# Tuning an antibody against a jellyfish helicase domain

The starting design is an antibody Fv aimed at a helicase ATP-binding domain-containing protein from Clytia hemisphaerica. Every structure and binding change here is a computational prediction, not an observation.

Target: RMEKFEESVRFACRHFEIEHFHDEQIECIRQFFAGKNVFCSVPTGFGKSLIYQSLPLIHDFMYESVPDKPVYSTILIISPLKALMADQMNTLQKQGFNAKILNCHTKLDDIITDEGGVAVSHLFCSPEVLDIPVWRNALSSQTFKENVIGVAIDEAHCIVEWGLDQNSQSNRNAFRKW

Starting design: VH: QVQLVQSGAEVKKPGSSVKVSCKASGGIYFYRAVSWVRQAPGQGLEWMGWIRPFGSETNYAQKFQGRVIITADESSNTAYMELNSLKSEDTAVYYCAKRPDRYQKDSRYPYVHALLIWGQGTMVTVSS VL: DIVLTQTPLSLPVSLGDQASISCRSSQSYVDSKGYSYLHWYLQKPGQSPKLLIYKVSNRFSGVPDRFSGSGSGTDFTLKISRVEAEDLGVYFCSQLTSYAIYTFGAGTKLELK

Co-folded model of the target and the binder:
């Protein structure tokens, strides 16, 4: 609902300690929750990452009363730079989020709960991790499909795709252009 | 670890009101709905309603509409349930309960749509 | 409003017996994915309710496998294959709807004969 969306944005502002999202950020977030794939071109400054970093919080607020939505949602964030991912993960952790980088050392038990949920809100990975069989299989699983609300591809611009179905194939194809 | 700590037992006369508090501790944010559920001695559980602290949205069970007022104070991480025009049949243990908030430091939370976190209960006795 | 009717209200058993508790909903509620949010709780004397079974048949973490849930539509059952002393208490079924309304059954007291 639009009323609940606006409330959720205000809640996110409080959580991230900002007065406002920029109009461009709000439009990207709104389009995402309308079920669209969103191309977010933010030419300079900060604010691109806030679009996708805010999505689990906004989702969980808006859909708290909707049982067929995940209790705790997850955004998958694909980034080519390990140092950037680590900085963003650390910042999110200071803000109270369970954020993790997915790599060959990550155990599936650190990510999936006993009740079939995804324990993290923000899951970062580099493109090559998508080719690791254990993670390809996990990302195709019902557990990830039900709990991962979208995929953010963070490059010179940001693409945020709704849902996870076909994301592993689509995302690998997109990354081949890079 | 998130805990819900309720105010102490109360003895009330018919026709009066009671206000029970429920303070969340060990968590970062107090934003997900807090439900109130009561249980008369030897009886079952009755859901009374919930409040979402951010924005103060409420939903009341039909049976209690007009007699119950649920409020929240985000600054103190506390929810309140006030029940007016008490009768002897309102004698019960009153619980607050909620789903875990995701944004808890360093915790893996059970991922179910159920009331998992319960307060210890507050006995309210209504007698003349 | 949805009403949950539990039977029996009291279930006397001997230790080692099988126990079966029924929960009937006045209306079928199933979400868009086909899930029913019908849960079972156990409340021991002096304690708050604890979750046993969620979404009809899924055991919550730490719940022994002697507990099982089943059912669909409006009829749901909790079974205990071999009752132990720690299983004594009051069992409640609960249903959650899309309007975030929780409904509880009246409870079934599992007690020794």
């Amino acid at each position: 609902r639009m009323e609940k969306f606006e409330e959720s944005v205000r809640f996110a502002c409080r959580h991230f300690e900002i007065e406002h999202f920029h109009d461009e950020q709000i439009e990207c977030i709104r389009q995402f929750f309308a079920g669209k794939n969103v191309f977010c071109s933010v030419p300079t400054g900060f604010g691109k990452s806030l679009i996708y970093q805010s999505l689990p919080l906004i989702h969980d607020f808006m859909y708290e009363s909707v049982p067929d939505k995940p209790v705790y949602s997850t955004i998958l964030i694909i980034s080519p730079l390990k140092a950037l991912m680590a900085d963003q993960m650390n910042t999110l952790q200071k803000q109270g989020f369970n954020a993790k980088i997915l790599n060959c050392h990550t155990k599936l038990d650190d990510i999936i709960t006993d009740e079939g949920g995804v324990a993290v809100s923000h899951l970062f990975c580099s493109p090559e991790v998508l080719d690791i069989p254990v993670w390809r299989n996990a990302l195709s699983s019902q557990t990830f499909k039900e709990n991962v609300i979208g995929v953010a591809i963070d490059e010179a611009h940001c693409i945020v795709e709704w849902g996870l179905d076909q994301n592993s194939q689509s995302n690998r194809n997109a990354f081949r252009k890079w | 670890q998130v805990q819900l700590v309720q105010s102490g037992a109360e003895v009330k006369k018919p026709g009066s009101s009671v206000k029970v508090s429920c303070k969340a501790s060990g968590g970062i944010y107090f934003y997900r709905a807090v439900s109130w559920v009561r249980q008369a001695p030897g009886q079952g559980l009755e859901w009374m309603g919930w409040i979402r602290p951010f924005g103060s949205e409420t939903n009341y069970a039909q049976k209690f509409q007009g007699r119950v007022i649920i409020t929240a104070d985000e600054s103190s991480n506390t929810a309140y349930m006030e029940l007016n025009s008490l009768k002897s049949e309102d004698t019960a243990v009153y619980y607050c309960a909620k789903r875990p908030d995701r944004y808890q430091k360093d915790s893996r939370y059970p991922y179910v749509h159920a009331l998992l976190i319960w307060g210890q209960g507050t006995m309210v006795t209504v007698s003349s | 409003d949805i009403v949950l009717t539990q039977t029996p209200l009291s279930l006397p058993v001997s230790l080692g017996d099988q126990a079966s508790i029924s929960c009937r909903s006045s209306q079928s509620y199933v979400d868009s994915k086909g899930y029913s949010y019908l849960h079972w709780y156990l409340q021991k004397p002096g304690q708050s309710p604890k979750l046993l079974i969620y979404k009809v048949s899924n055991r919550f973490s730490g719940v022994p496998d002697r507990f099982s849930g089943s059912g669909s539509g409006t009829d749901f059952t909790l079974k205990i294959s071999r009752v132990e002393a720690e299983d004594l208490g009051v069992y409640f079924c609960s249903q959650l709807t899309s309007y975030a309304i929780y409904t509880f059954g009246a409870g079934t007291k599992l007690e020794l004969k």

Numbering is sequential along each chain. Binder residues carry a VH or VL prefix, and the rest belong to the target.

CDR-H3 and the VL loops close around the target's E64–S73 loop. Beside them, CDR-H1 and CDR-H2 rest on a helical patch that includes F11 and F61. Each step is compared with the reference, the best design so far.

## Step 1: VH R99V and VL F60H

VH R99 packs against E64 and hydrogen-bonds to its backbone, while VL F60 grazes E115. With these substitutions, the target is predicted to find the Fv an essentially unchanged partner, so the reference stays. Neither new residue holds a contact, but VH R32 forms a salt bridge with E64, perhaps compensating.

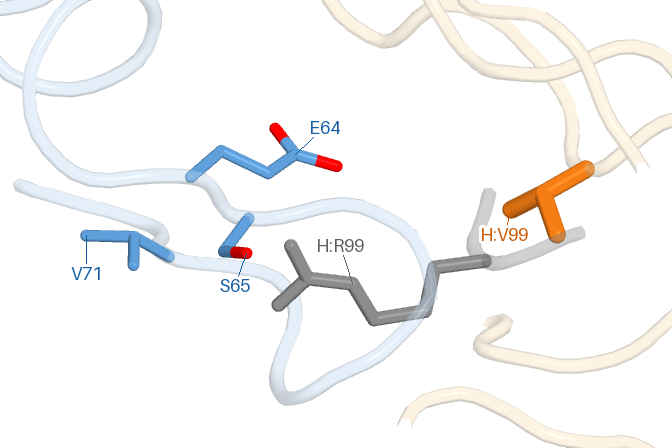
VH R99V near E64, S65 and V71, with the old side chain gray, the new one orange and target residues blue. The close-ups each come from a single predicted structure, whose polar contacts are dashed; the text goes by what most predictions agree on, which may be fewer bonds.

## Step 2: VH F54L and VH Q104R

VH F54 lies against R10, F11, R14 and F61, whereas VH Q104 has no stable contact. The predicted outcome is a large loss, and the pair is dropped. No reliable pose emerges. Leucine may be a poor replacement for a flat ring among these aromatics, though the added arginine could also be responsible.

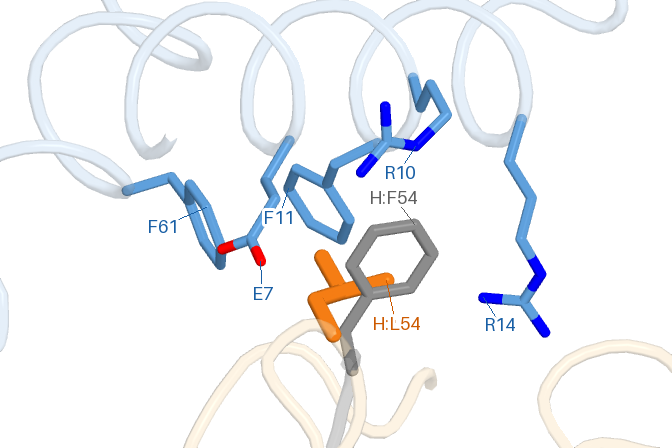
VH F54L with E7, R10, F11, R14 and F61.

## Step 3: VH V112T and VL Y35N

VH V112 brushes V71, and VL Y35 hydrogen-bonds to E146. The prediction is a loss of affinity, so neither is kept. Both replacements lose touch with the target, and asparagine is probably too short to reach E146.

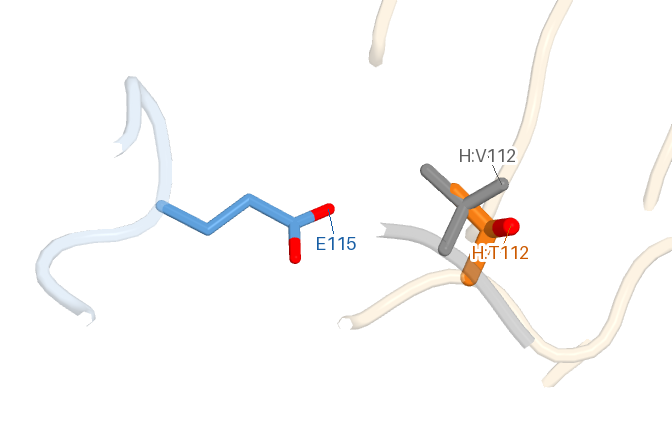
VH V112T near E115, with the old binder laid onto the new pose.

## Step 4: VH F30D and VH Y111R

VH F30 has no lasting contact, and VH Y111 packs against Y72. This variant is expected to bind more tightly and becomes the reference. VH D30 now meets F11, and VH R111 still lies on Y72. Aspartate may suit a helix bearing R10 and R14, but the credit cannot be divided.

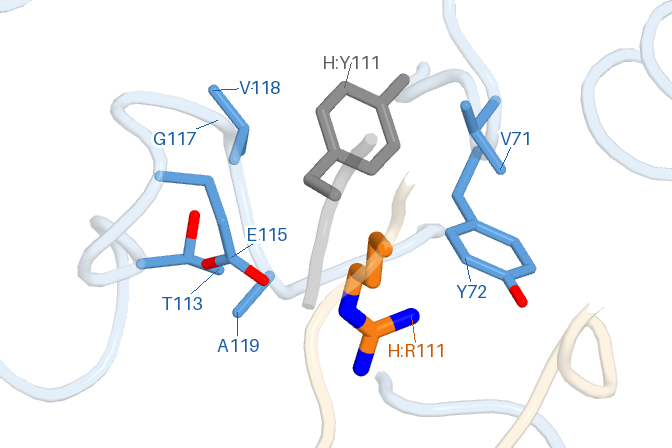
VH Y111R among V71, Y72, E115 and V118.

## Step 5: VH Y103K and VH P110Y

VH Y103 rests on L57 and F97, and VH P110 on E115. Against the reference, modelled binding is inferior, and the pair is discarded. The pose shifts: VH Y110 reaches Y72, A119 and N98, while VH K103 only skims G96. Lysine likely suits this hydrophobic patch less well than a ring does.

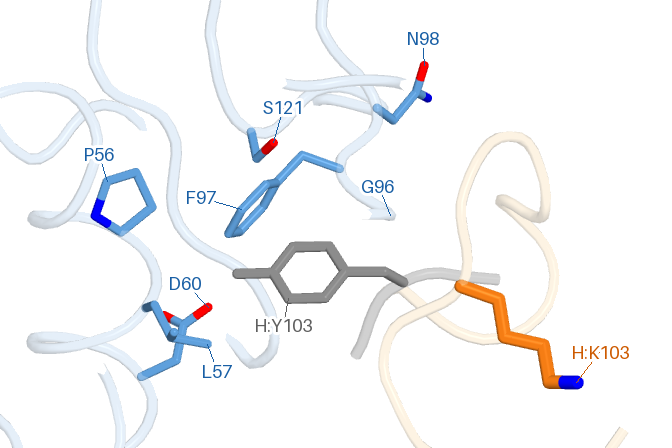
VH Y103K near L57, D60, G96 and F97.

## Step 6: VH H113R and VL Y99G

VH H113 packs on P67 and V71 and bonds to the K69 backbone. VL Y99 makes a backbone hydrogen bond with S65. The target should find this Fv a tighter partner, the model predicts, making it the new reference.

VH R113 hydrogen-bonds to the backbone of Y63, E64, V66, K69 and P70, a natural role for a long side chain rich in donors. VL G99 hardly touches S65, although removing the ring might help the loops settle.

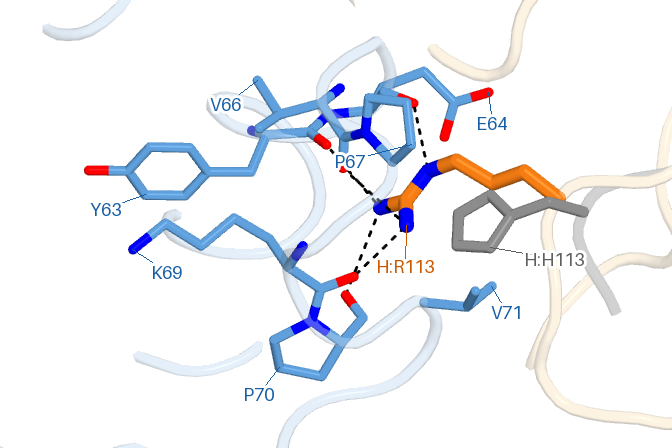
VH H113R with Y63, E64, V66, K69, P70 and V71.

## Step 7: VH W50F and VL D31L

VH W50 packs against S65, and VL D31 against D68. The computed outcome is a loss, and the reference stands. VH F50 scarcely reaches S65. VL L31 contacts P67 and D68, but VL K33 and VL Y37 lose their bonds to that backbone, which may outweigh the added packing.

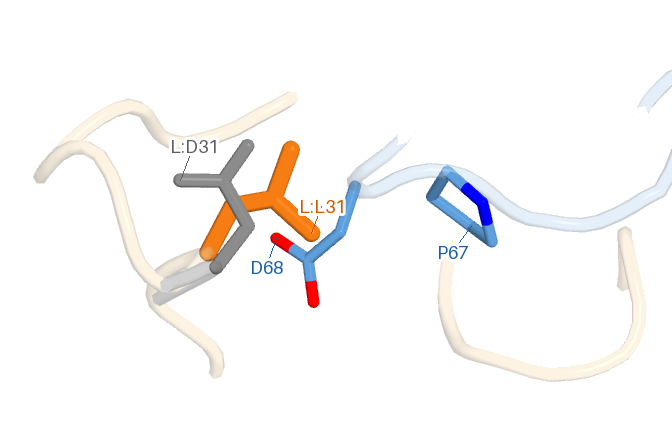
VL D31L beside P67 and D68, with the old binder laid onto the new pose.

## Step 8: VH Y103F and VH R108S

VH Y103 now sits on G96 and F97, while VH R108 holds no contact. Affinity is predicted to fall, so both are set aside. VH F103 moves to H15, and VH D30 leaves F11. The hydroxyl may help position the ring, though VH S108, also without contacts, could alter the loop.

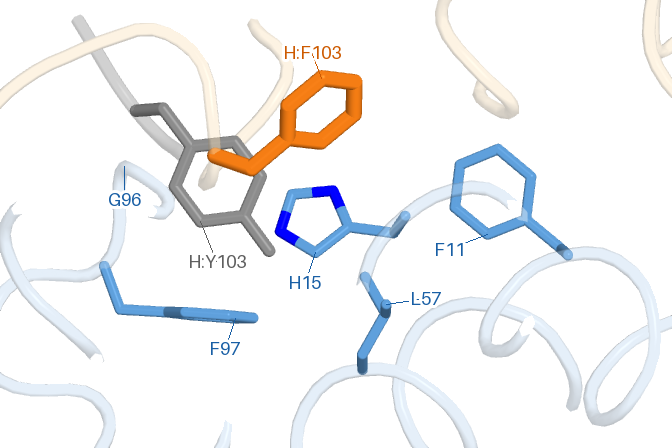
VH Y103F with F11, H15, G96 and F97.

## Step 9: VH S107G and VL T97Y

VH S107 lightly touches T113, as VL T97 does P67. This variant is expected to bind far less tightly and is dropped. VH G107 gains a backbone bond to N98, VL Y97 makes no stable contact, and VH R113 loses its bond to P70. These small changes do not explain so large a loss.

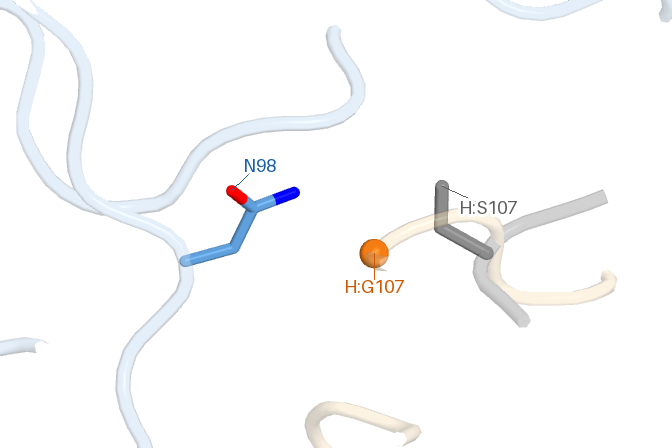
VH S107G near N98, with the old binder laid onto the new pose.

## Step 10: VH R52E and VL T97Y

VH R52, close to the like-charged K4, packs on F61 and E64 and bonds to the F61 backbone. VL T97 grazes P67. Modelled binding is far inferior to the reference, which stays. No dependable pose is found. Glutamate could repel E64, but VL T97Y also featured in the previous large loss.

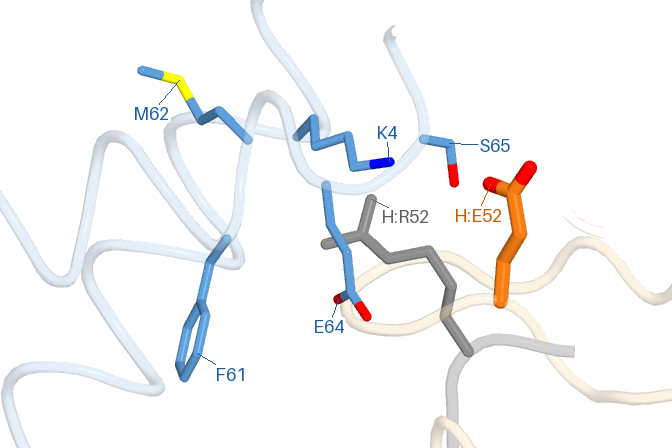
VH R52E near K4, F61 and E64.

## Step 11: VH Y103D and VL S32H

VH Y103 lies on G96 and F97, and VL S32 hydrogen-bonds to D68. The target is predicted to find this Fv a much looser partner, so neither is kept. VH D103 loses contact, as might be expected of a short acid facing a hydrophobic patch. VL H32 merely packs against D68, and VL K33 loses its bond there.

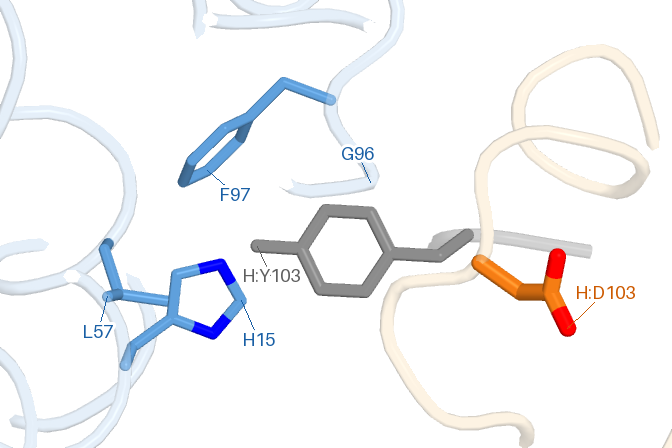
VH Y103D near L57, G96 and F97.

## Step 12: VH R52A and VH P110Y

VH R52 engages F61 and E64, while VH P110 brushes E115. The predicted outcome is a large loss, and the pair is discarded. VH A52 holds no contact, VH Y110 lands on P70 and Y72, and the pose shifts. Alanine may leave a gap, though the earlier VH P110Y variant also moved.

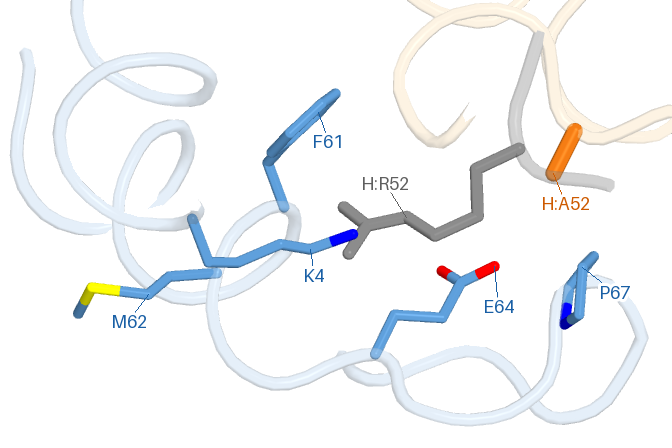
VH R52A with K4, F61, E64 and P67.

## Step 13: VH R99Y and VL A100L

In this reference, VH R99 salt-bridges E64, packs on V71 and bonds to Y72. VL A100 touches S65 and bonds to its backbone. The prediction is a gain of affinity, and the variant becomes the reference. VH Y99 hydrogen-bonds to E64 and packs on E64 and V71, while VL L100 covers E64 and S65. Together they probably enclose the loop more snugly.

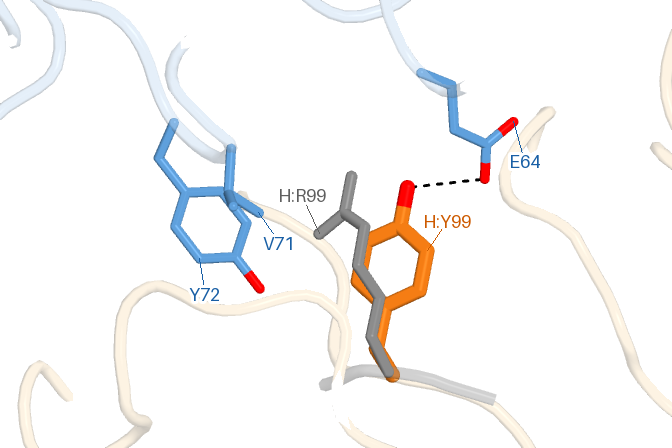
VH R99Y with E64, V71 and Y72.

## Step 14: VH R52I and VH R111Y

VH R52 contacts F61 and salt-bridges E64. VH R111 lies on Y72 and bonds to the V118 backbone. This variant is expected to bind about as tightly as the reference, which remains. VH I52 packs on E64, VH R32 takes over the salt bridge, and VH Y111 spreads across V71, Y72, T113 and G117. Bulk may thus matter more than positive charge at VH 52.

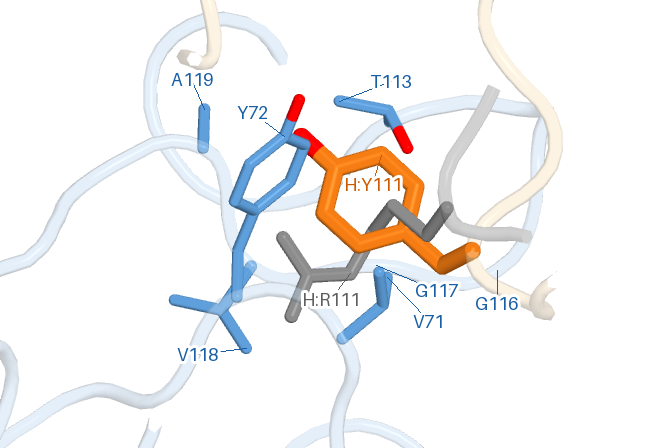
VH R111Y among V71, Y72, T113 and G117.

## Step 15: VH R111Y and VH R113H

VH R111 holds Y72 and V118, and VH R113 bonds along the backbone from Y63 to P70. With both starting residues restored, modelled binding is about indistinguishable, and the reference stays. VH Y111 moves to E115, G116 and G117, while VH H113 packs on E64. The arginines seem dispensable here, so their companion substitutions may have contributed to the earlier gains.

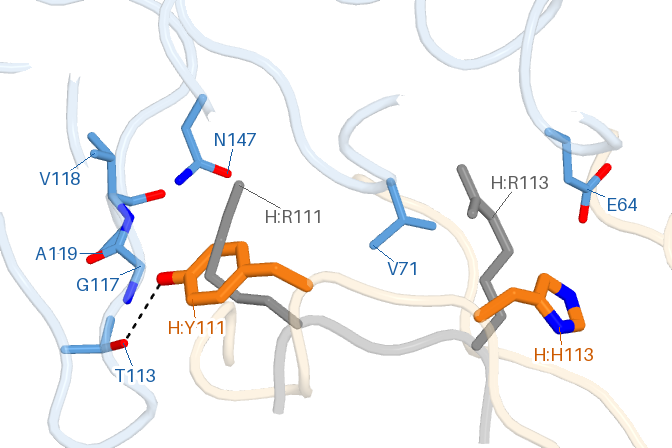
VH R111Y and VH R113H with E64, V71, G117 and V118.

## Step 16: VH D30G and VH R113Y

VH D30 packs on F11, and VH R113 grips the loop backbone. The target is predicted to find this Fv a looser partner, and the pair is dropped. VH Y113 packs on E64, P67 and V71 without hydrogen bonds, and VH G30 just skims F11 and F61. Since VH H113 managed without those bonds, the glycine or tyrosine's bulk is the likelier cause.

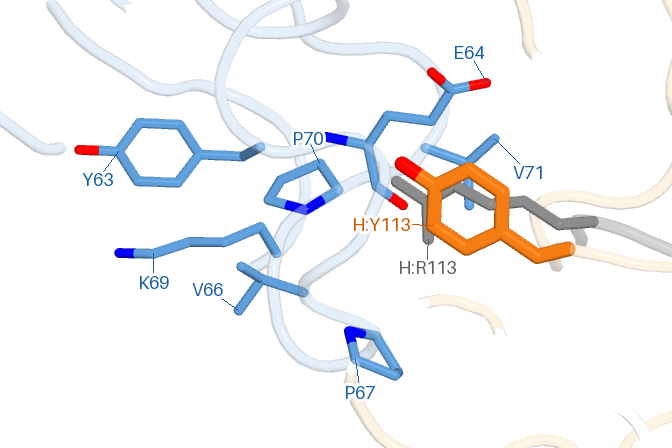
VH R113Y with Y63, E64, P67 and V71.

## Step 17: VH E57Q and VL T97M

VH E57 salt-bridges K4, and VL T97 grazes P67. The computed outcome is essentially no change, so the reference stays. VH Q57 and VL M97 make only glancing contact with K4 and P67, respectively, suggesting that this salt bridge contributes little.

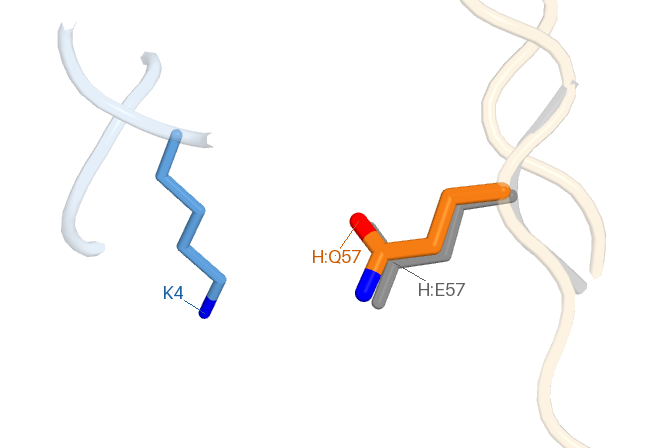
VH E57Q beside K4.

## The final design

The best design comes from step 13 and carries VH F30D, VH R99Y, VH Y111R, VH H113R, VL Y99G and VL A100L. It is predicted to bind far better than the start, with a confidently modelled interface.

Final design: VH: QVQLVQSGAEVKKPGSSVKVSCKASGGIYDYRAVSWVRQAPGQGLEWMGWIRPFGSETNYAQKFQGRVIITADESSNTAYMELNSLKSEDTAVYYCAKYPDRYQKDSRYPRVRALLIWGQGTMVTVSS VL: DIVLTQTPLSLPVSLGDQASISCRSSQSYVDSKGYSYLHWYLQKPGQSPKLLIYKVSNRFSGVPDRFSGSGSGTDFTLKISRVEAEDLGVYFCSQLTSGLIYTFGAGTKLELK

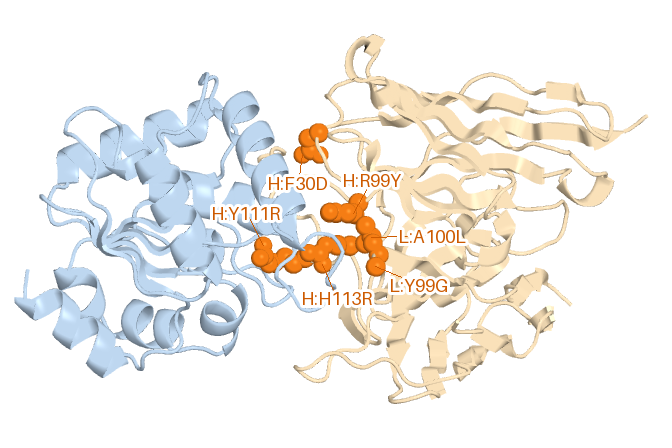
The final complex, with the target pale blue, the binder pale orange and side chains that differ from the start as orange spheres.

## What this target wants

The predictions favor a close wrap around the E64–S73 loop, though paired substitutions leave individual roles uncertain. Tyrosine at VH 99 and leucine at VL 100 enclose E64, with glycine alongside at VL 99. Arginine at VH 113 bonds to the loop backbone, although histidine is tolerated, and VH 111 accepts arginine or tyrosine. Near P67, D68 and E146, the favored designs keep the polar contacts of VL S32, VL K33, VL Y35 and VL Y37.

On the rest of the surface, they favor phenylalanine at VH 54 against F11 and F61, aspartate at VH 30, tyrosine at VH 103 against F97, and a substantial side chain, arginine or isoleucine, at VH 52. The salt bridge to K4 appears optional.

They disfavor alanine or glutamate at VH 52, lysine, aspartate or phenylalanine at VH 103, and tyrosine at VH 110 or VL 97.